# Mutating a nanobody against serine/arginine repetitive matrix protein 2

The target was serine/arginine repetitive matrix protein 2 from Streptomyces, possibly a single domain of it.

Target sequence: MTATASGTESQSVDSASGSPTDSATATPSGQVPAGYRVEHDGKGFTIAVPVGWKRTERANGVFYATSGDGYLMQIYSITEPDTTPRESLDATSANLASAKSGYQEISLEDVPGEGGTGRTAAQLVYAYDKDGTGERRQVVDRAFTGADGLQYAVLIAGPAADWPRQEEHLKVALDFFQPGQ

Starting nanobody, numbered sequentially along the chain: EVQLVESGGGLVRAGGSLRLSCAASLRISPRSFNALGWFRQDPGKEREFVAAIAWSGDNTSYPDSVKGRFTISKDNARNAVYLQMNNLKPEDTAVYYCAVMDPESLYDSGLAYWGQGTQVTVSS

All structures described here, and every gain, loss or tie in binding, were computed rather than measured.

## S61N

With S61N applied, predicted binding to the target was reduced, and the starting design remained the current lead. Ser61 in CDR2 had only grazed the target's Arg58 and Ala59. Asparagine is bulkier and may have fitted poorly there, but the variant could not be placed reliably, so the cause stayed uncertain.

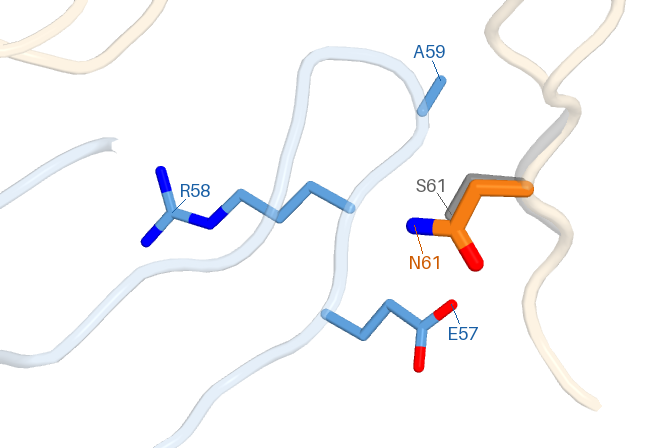
S61N laid onto the earlier pose near target Glu57, Arg58 and Ala59, with the old side chain gray, the new one orange and target residues blue. In every panel, a dashed line is a polar contact in that particular model; the text counts only contacts that most of the models share.

## D108Y

The design with D108Y was predicted to be a far looser binder than the current lead. Asp108 in CDR3 had made only slight contact with the target's Lys130, and the variant had no dependable pose. Losing a negative charge near a lysine, or adding a large ring, might have hurt, though so faint a contact hardly explained the drop.

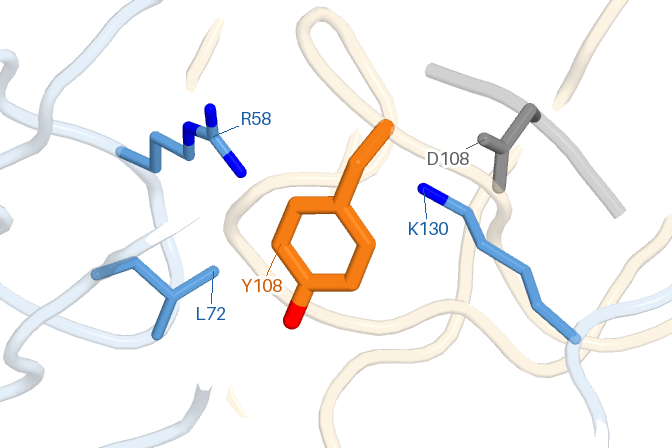
D108Y laid onto the earlier pose, with target Arg58, Leu72 and Lys130.

## E104Q

Set against E104Q, the current lead was predicted to be the better binder. Glu104 in CDR3 had packed against the target's Leu72 and Ala157, hydrogen-bonded to Tyr128 and formed a salt bridge with Arg137. Glutamine keeps the bulk but removes the charge, so it plausibly filled the same space without the reward of an ion pair. Its binding mode was unresolved.

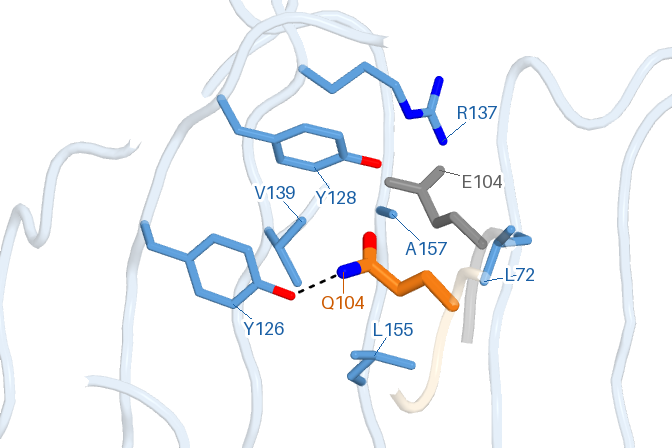
E104Q among target residues including Leu72, Tyr128, Arg137 and Ala157.

## P30S

Carrying P30S, the binder was modelled to attach with about equal firmness, and the mutation was not kept. Pro30 in CDR1 had rested against the target's Glu80, which serine only brushed. Neither that contact nor proline's rigidity seemed to matter much.

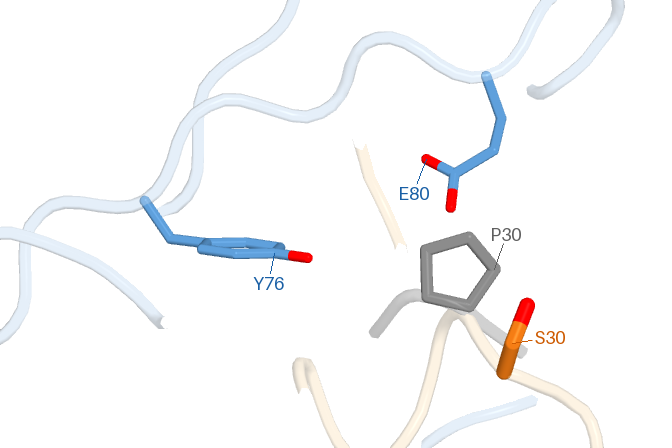
P30S beside target Tyr76 and Glu80.

## F33S

With F33S, the binder was expected to bind more tightly, and this design became the current lead. Phe33 in CDR1 had packed against the target's helical Asn95. In a shifted pose, Ser33 instead lay against the target's Tyr76 and made backbone hydrogen bonds to Asn60 and Gln74.

The binder's Ser32 gained packing on target Tyr76 and Ile78 but lost its backbone bond to Thr92. Binder Ala35 reached target Asn60, while binder Arg31 left target Ile78 and Ser88. Removing the ring probably let the loop settle closer to the target's strands.

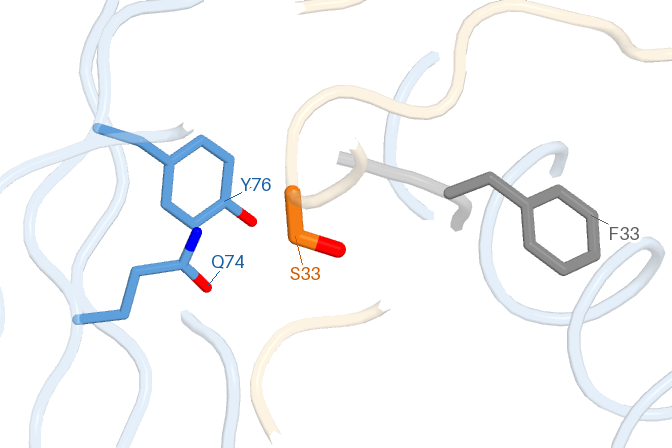
F33S with target Gln74 and Tyr76, the old binder laid onto the new pose.

## S33Y and N59F

With S33Y and N59F applied, computed binding was sharply reduced, and no trustworthy pose emerged. Tyrosine put a ring back where Ser33 had nestled against the target's Tyr76. In CDR2, Asn59 had touched the target's Ala59 and hydrogen-bonded to the backbone of Arg58 and Ala59, bonds that a phenylalanine side chain cannot make. Either mutation could have been responsible.

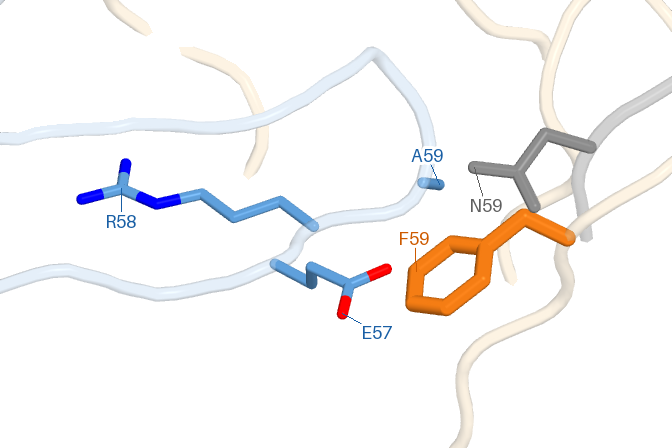
N59F near target Glu57, Arg58 and Ala59.

## D102N

D102N gave a design predicted to be a much looser binder than the current lead. Asp102 in CDR3 had formed a salt bridge with the target's Lys100. Asparagine has nearly the same shape without the charge, which suggested that the charge mattered, although the variant's own contacts could not be established.

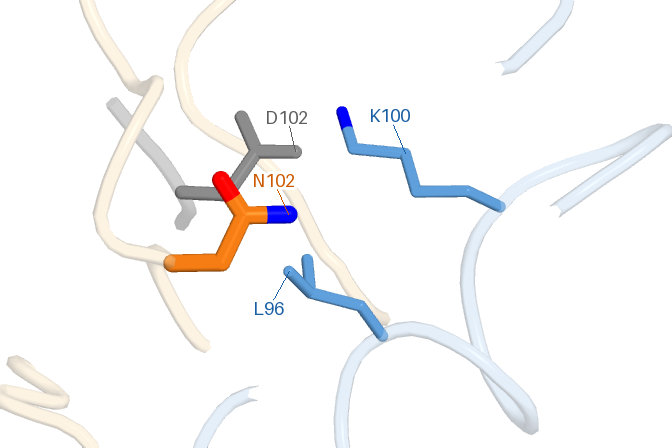
D102N beside target Leu96 and Lys100.

## D102S

Compared with D102S, the current lead again came out as the better binder in prediction. Ser102 replaced the salt bridge to the target's Lys100 with a hydrogen bond, and the pose shifted. The binder's Phe49 and Ser61 gained contact with target Arg58, while its Ser32 lost packing and its Ser33 lost the bond to target Gln74.

The retained link to the lysine may explain why serine cost less than asparagine. Both neutral replacements pointed to a preference for negative charge.

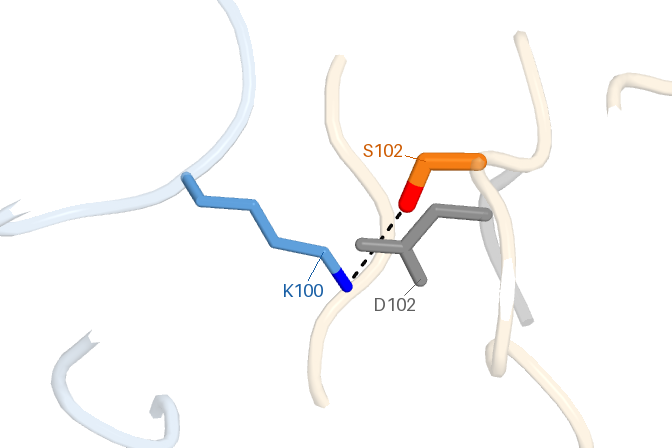
D102S facing target Lys100.

## A35P and S56N

Carrying A35P and S56N, the binder was predicted to attach far less firmly, in no well-defined orientation. Ala35 in CDR1 had packed against the target's Asn60. Ser56 in CDR2 had hydrogen-bonded to the target's Thr79 and the backbone of Ser77. Proline could have strained the binder's backbone, or asparagine could have misaligned those bonds, but the effects could not be separated.

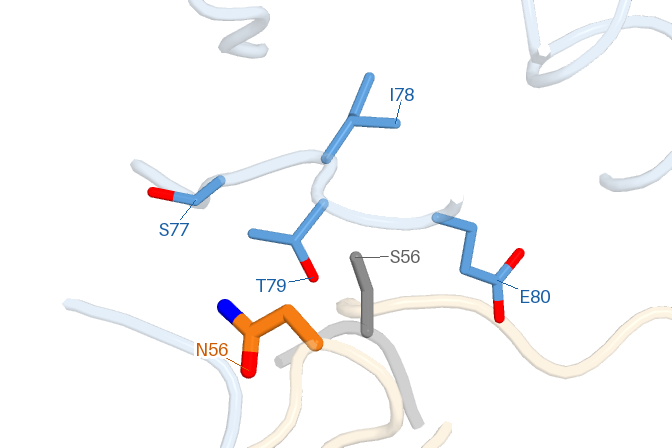
S56N laid onto the earlier pose, along target Ser77, Ile78, Thr79 and Glu80.

## S56F and E104G

With S56F and E104G, the binder was expected to bind more tightly, and both mutations passed into the current lead. Phe56 traded serine's hydrogen bonds for packing against the target's Glu80. Gly104 gave up all of glutamate's side-chain contacts, including the salt bridge, but its backbone hydrogen-bonded to the target's Gln74 and Arg137.

Elsewhere, binder Arg31 gained a salt bridge with target Glu80, and binder Ile28 met target Asn95. Binder Ser32 lost its packing on target Tyr76 and Ile78, and binder Ser33 its bond to target Gln74. Glycine may have allowed a close backbone approach that glutamine could not, but neither mutation could be credited alone.

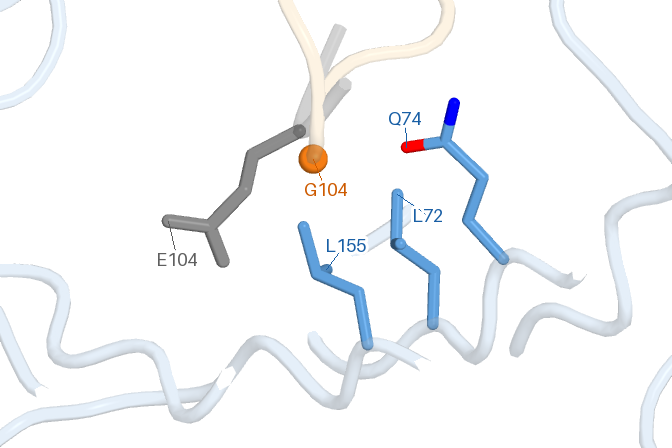
E104G with target Leu72, Gln74 and Leu155, the old binder laid onto the new pose.

## S29K and F56L

With S29K and F56L applied, predicted binding was roughly maintained, and the current lead was unchanged. Ser29 in CDR1 had made a backbone hydrogen bond to the target's Asn95, which Lys29 merely skimmed. Leu56 packed against the target's Glu80 as phenylalanine had. Unless the two effects cancelled, position 56 did not require an aromatic ring.

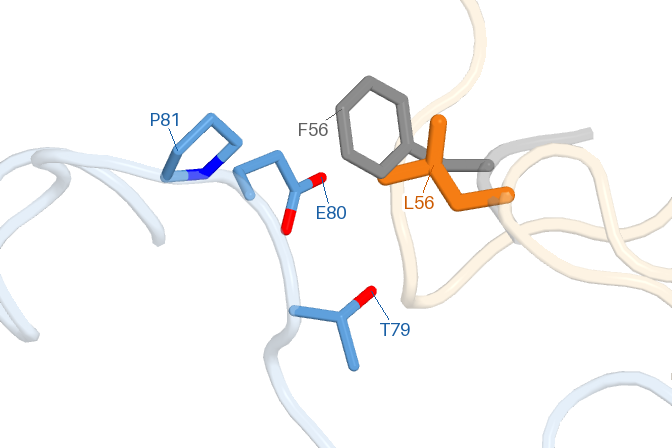
F56L beside target Thr79, Glu80 and Pro81.

## T60I and L106V

The design combining T60I and L106V was computed to be a far looser binder than the current lead. In CDR2, both Thr60 and Ile60 scarcely reached the target's Ala59. In CDR3, Leu106 had packed against the target's Thr56, Arg58 and Phe63 and made a backbone bond to Arg58, whereas the shorter valine kept only Phe63.

The binder's Ile28 and Ser29 also lost hold of target Asn95, though small contacts appeared elsewhere. An underfilled patch at position 106 was a plausible cause, but a cost from T60I could not be excluded.

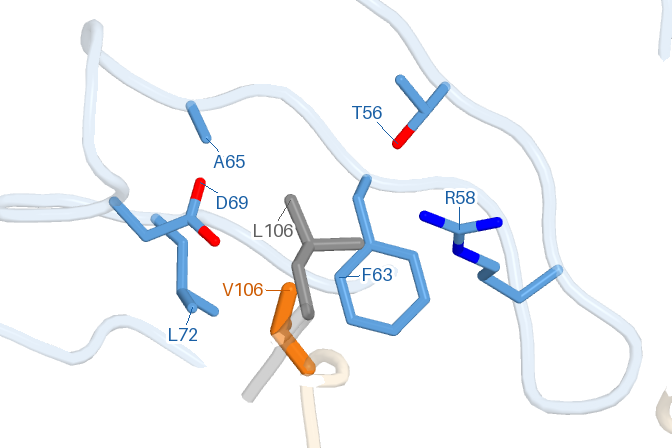
L106V among target residues including Thr56, Arg58 and Phe63.

## S33T and A52Y

Against S33T and A52Y together, the current lead was predicted to remain the better binder. Thr33 kept serine's backbone bond to the target's Asn60 and its packing on Tyr76. In CDR2, Ala52 had hardly touched the target's Ala59, whereas Tyr52 packed against Arg58. Binder Leu106 also gained a backbone bond to target Asp69. These contacts did not account for the decline.

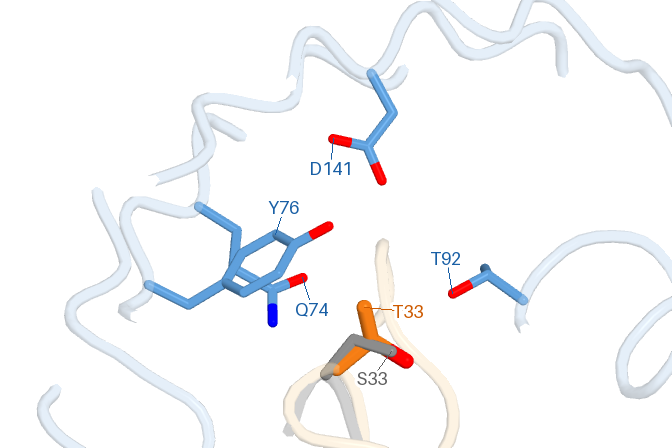
S33T with target Gln74, Tyr76, Thr92 and Asp141.

## S32E and N59H

Carrying S32E and N59H, the binder was modelled to attach much less firmly. Ser32 had made a network of hydrogen bonds with the target's Thr79 and Glu80. Glu32 kept a bond to Thr79 and packed on Ile78, but no longer bonded to Glu80. His59 touched the target's Ala59 just as asparagine had.

Binder Ile28 and Ser29 lost contact with target Asn95, and binder Leu106 lost its bond to target Arg58. A longer, acidic side chain probably suited the region beside target Glu80 poorly, although histidine may have contributed.

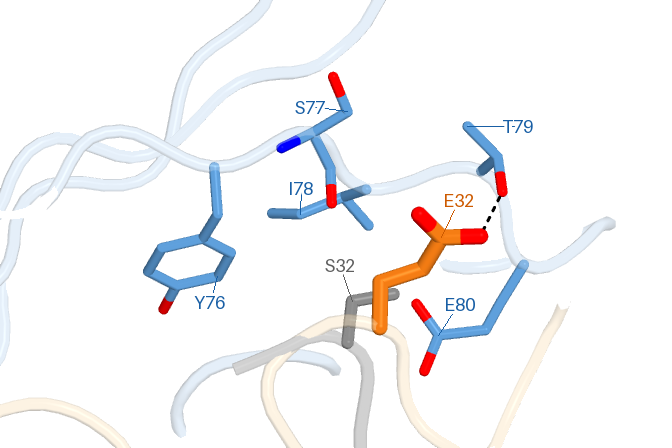
S32E along target residues Tyr76 to Glu80.

## L106I

With L106I, the binder was expected to bind about as tightly, and leucine was retained. Isoleucine still packed against the target's Thr56 and Phe63, exchanged Arg58 for Leu72, and moved its backbone bond from Arg58 to Asp69. Binder Asn59 lost its packing on target Ala59. The patch seemed to accept either shape of a hydrophobic side chain this size.

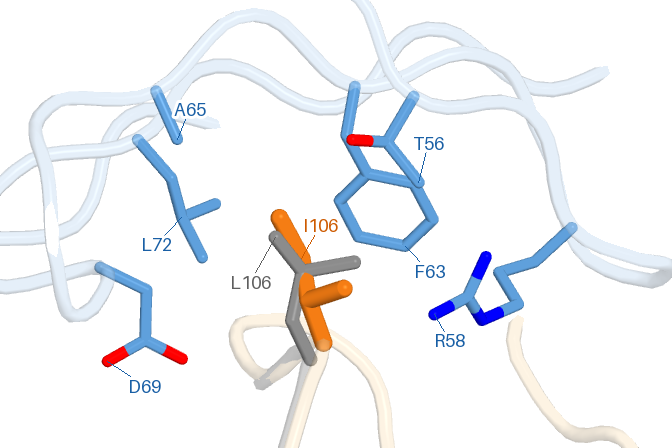
L106I with target Thr56, Arg58, Phe63, Asp69 and Leu72.

## S109N

With S109N applied, computed binding was essentially maintained, and the mutation was set aside. Serine and asparagine at this CDR3 position both lay at the fringe of the target's Asp131. Binder Leu106 gained packing on target Asp69 without evident benefit.

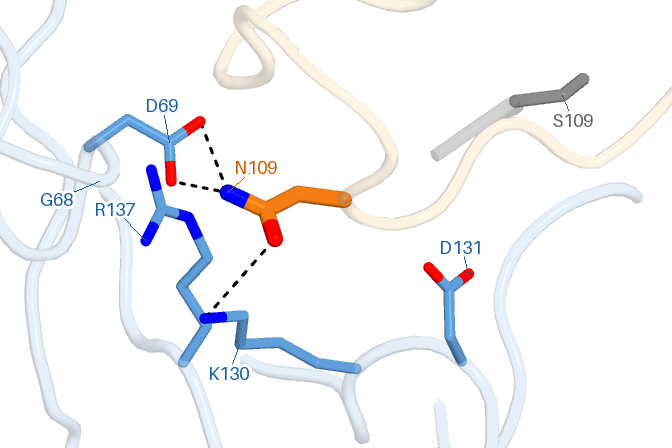
S109N near target Lys130 and Asp131, the old binder laid onto the new pose.

## N34Y

N34Y produced a design predicted to be a tighter binder, and it became the current lead. Asn34 in CDR1 had by then only glanced off the target's Asn60 and Asn95, while Tyr34 packed against Asn95. The broad ring probably covered this helix surface better, outweighing the packing lost between binder Asn59 and target Ala59 and between binder Asp102 and target Leu96.

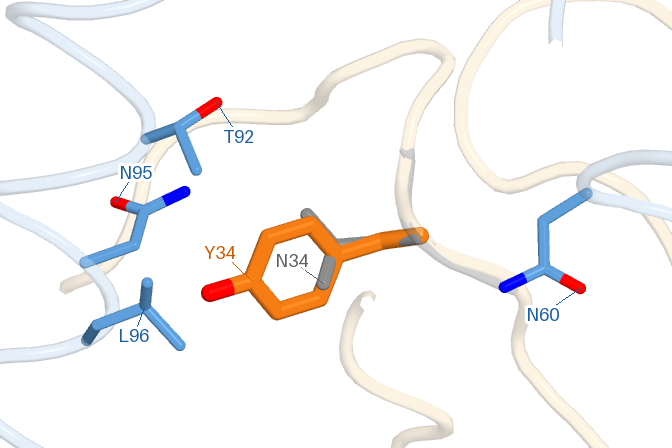
N34Y with target Asn60, Thr92, Asn95 and Leu96.

## Y107D

With Y107D, the current lead was roughly matched in predicted binding, so tyrosine stayed. Tyr107 in CDR3 had packed against the target's Gly68 and Asp69 and made a backbone bond to Asp69. Asp107 still touched Asp69 but brought like charges together. Binder Gly104 lost its bond to target Arg137, and binder Ala112 gained packing on target Ala99. The contacts did not make clear why these changes cost so little.

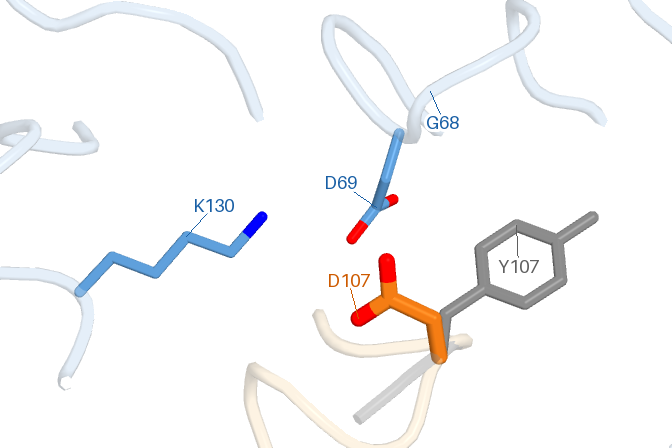
Y107D near target Gly68, Asp69 and Lys130.

## The best design

The best design carried F33S, N34Y, S56F and E104G. It was predicted to bind far better than the starting nanobody, with a confidently modelled interface.

Its sequence: EVQLVESGGGLVRAGGSLRLSCAASLRISPRSSYALGWFRQDPGKEREFVAAIAWFGDNTSYPDSVKGRFTISKDNARNAVYLQMNNLKPEDTAVYYCAVMDPGSLYDSGLAYWGQGTQVTVSS

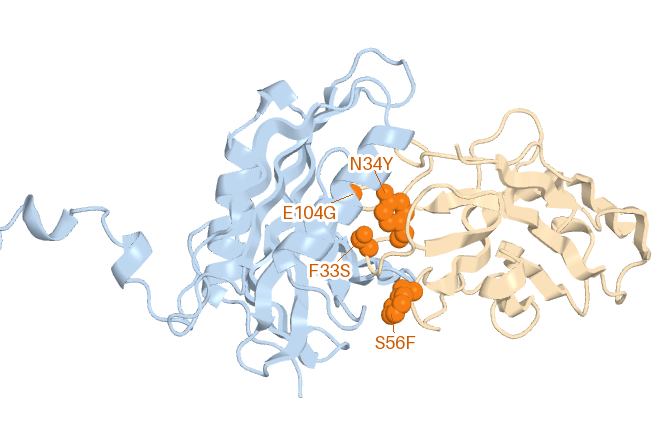
The final complex, with the target pale blue, the binder pale orange and the side chains that differ from the start as orange spheres.

## What the predictions favored

In CDR1, the predictions favored a small residue at position 33 against the target's Tyr76, and tyrosine at 34 against the target's Asn95. Ser32 supplied hydrogen bonds to the target's Thr79 and Glu80, and Arg31 paired with that glutamate. In CDR2, position 56 accepted phenylalanine or leucine on the same target loop.

In CDR3, they favored aspartate at 102 opposite the target's Lys100, and leucine or isoleucine at 106 over the target's Thr56 and Phe63. Position 104 worked as a charged partner for the target's Arg137 or, alongside Phe56, as a glycine bonding through its backbone. Positions 30, 107 and 109 tolerated the replacements tried.

The predictions argued against neutralizing Asp102, and against E104Q, S61N and D108Y. Less certainly, because these came in pairs with other mutations, they disfavored a ring at 33, glutamate at 32, proline at 35 and valine at 106.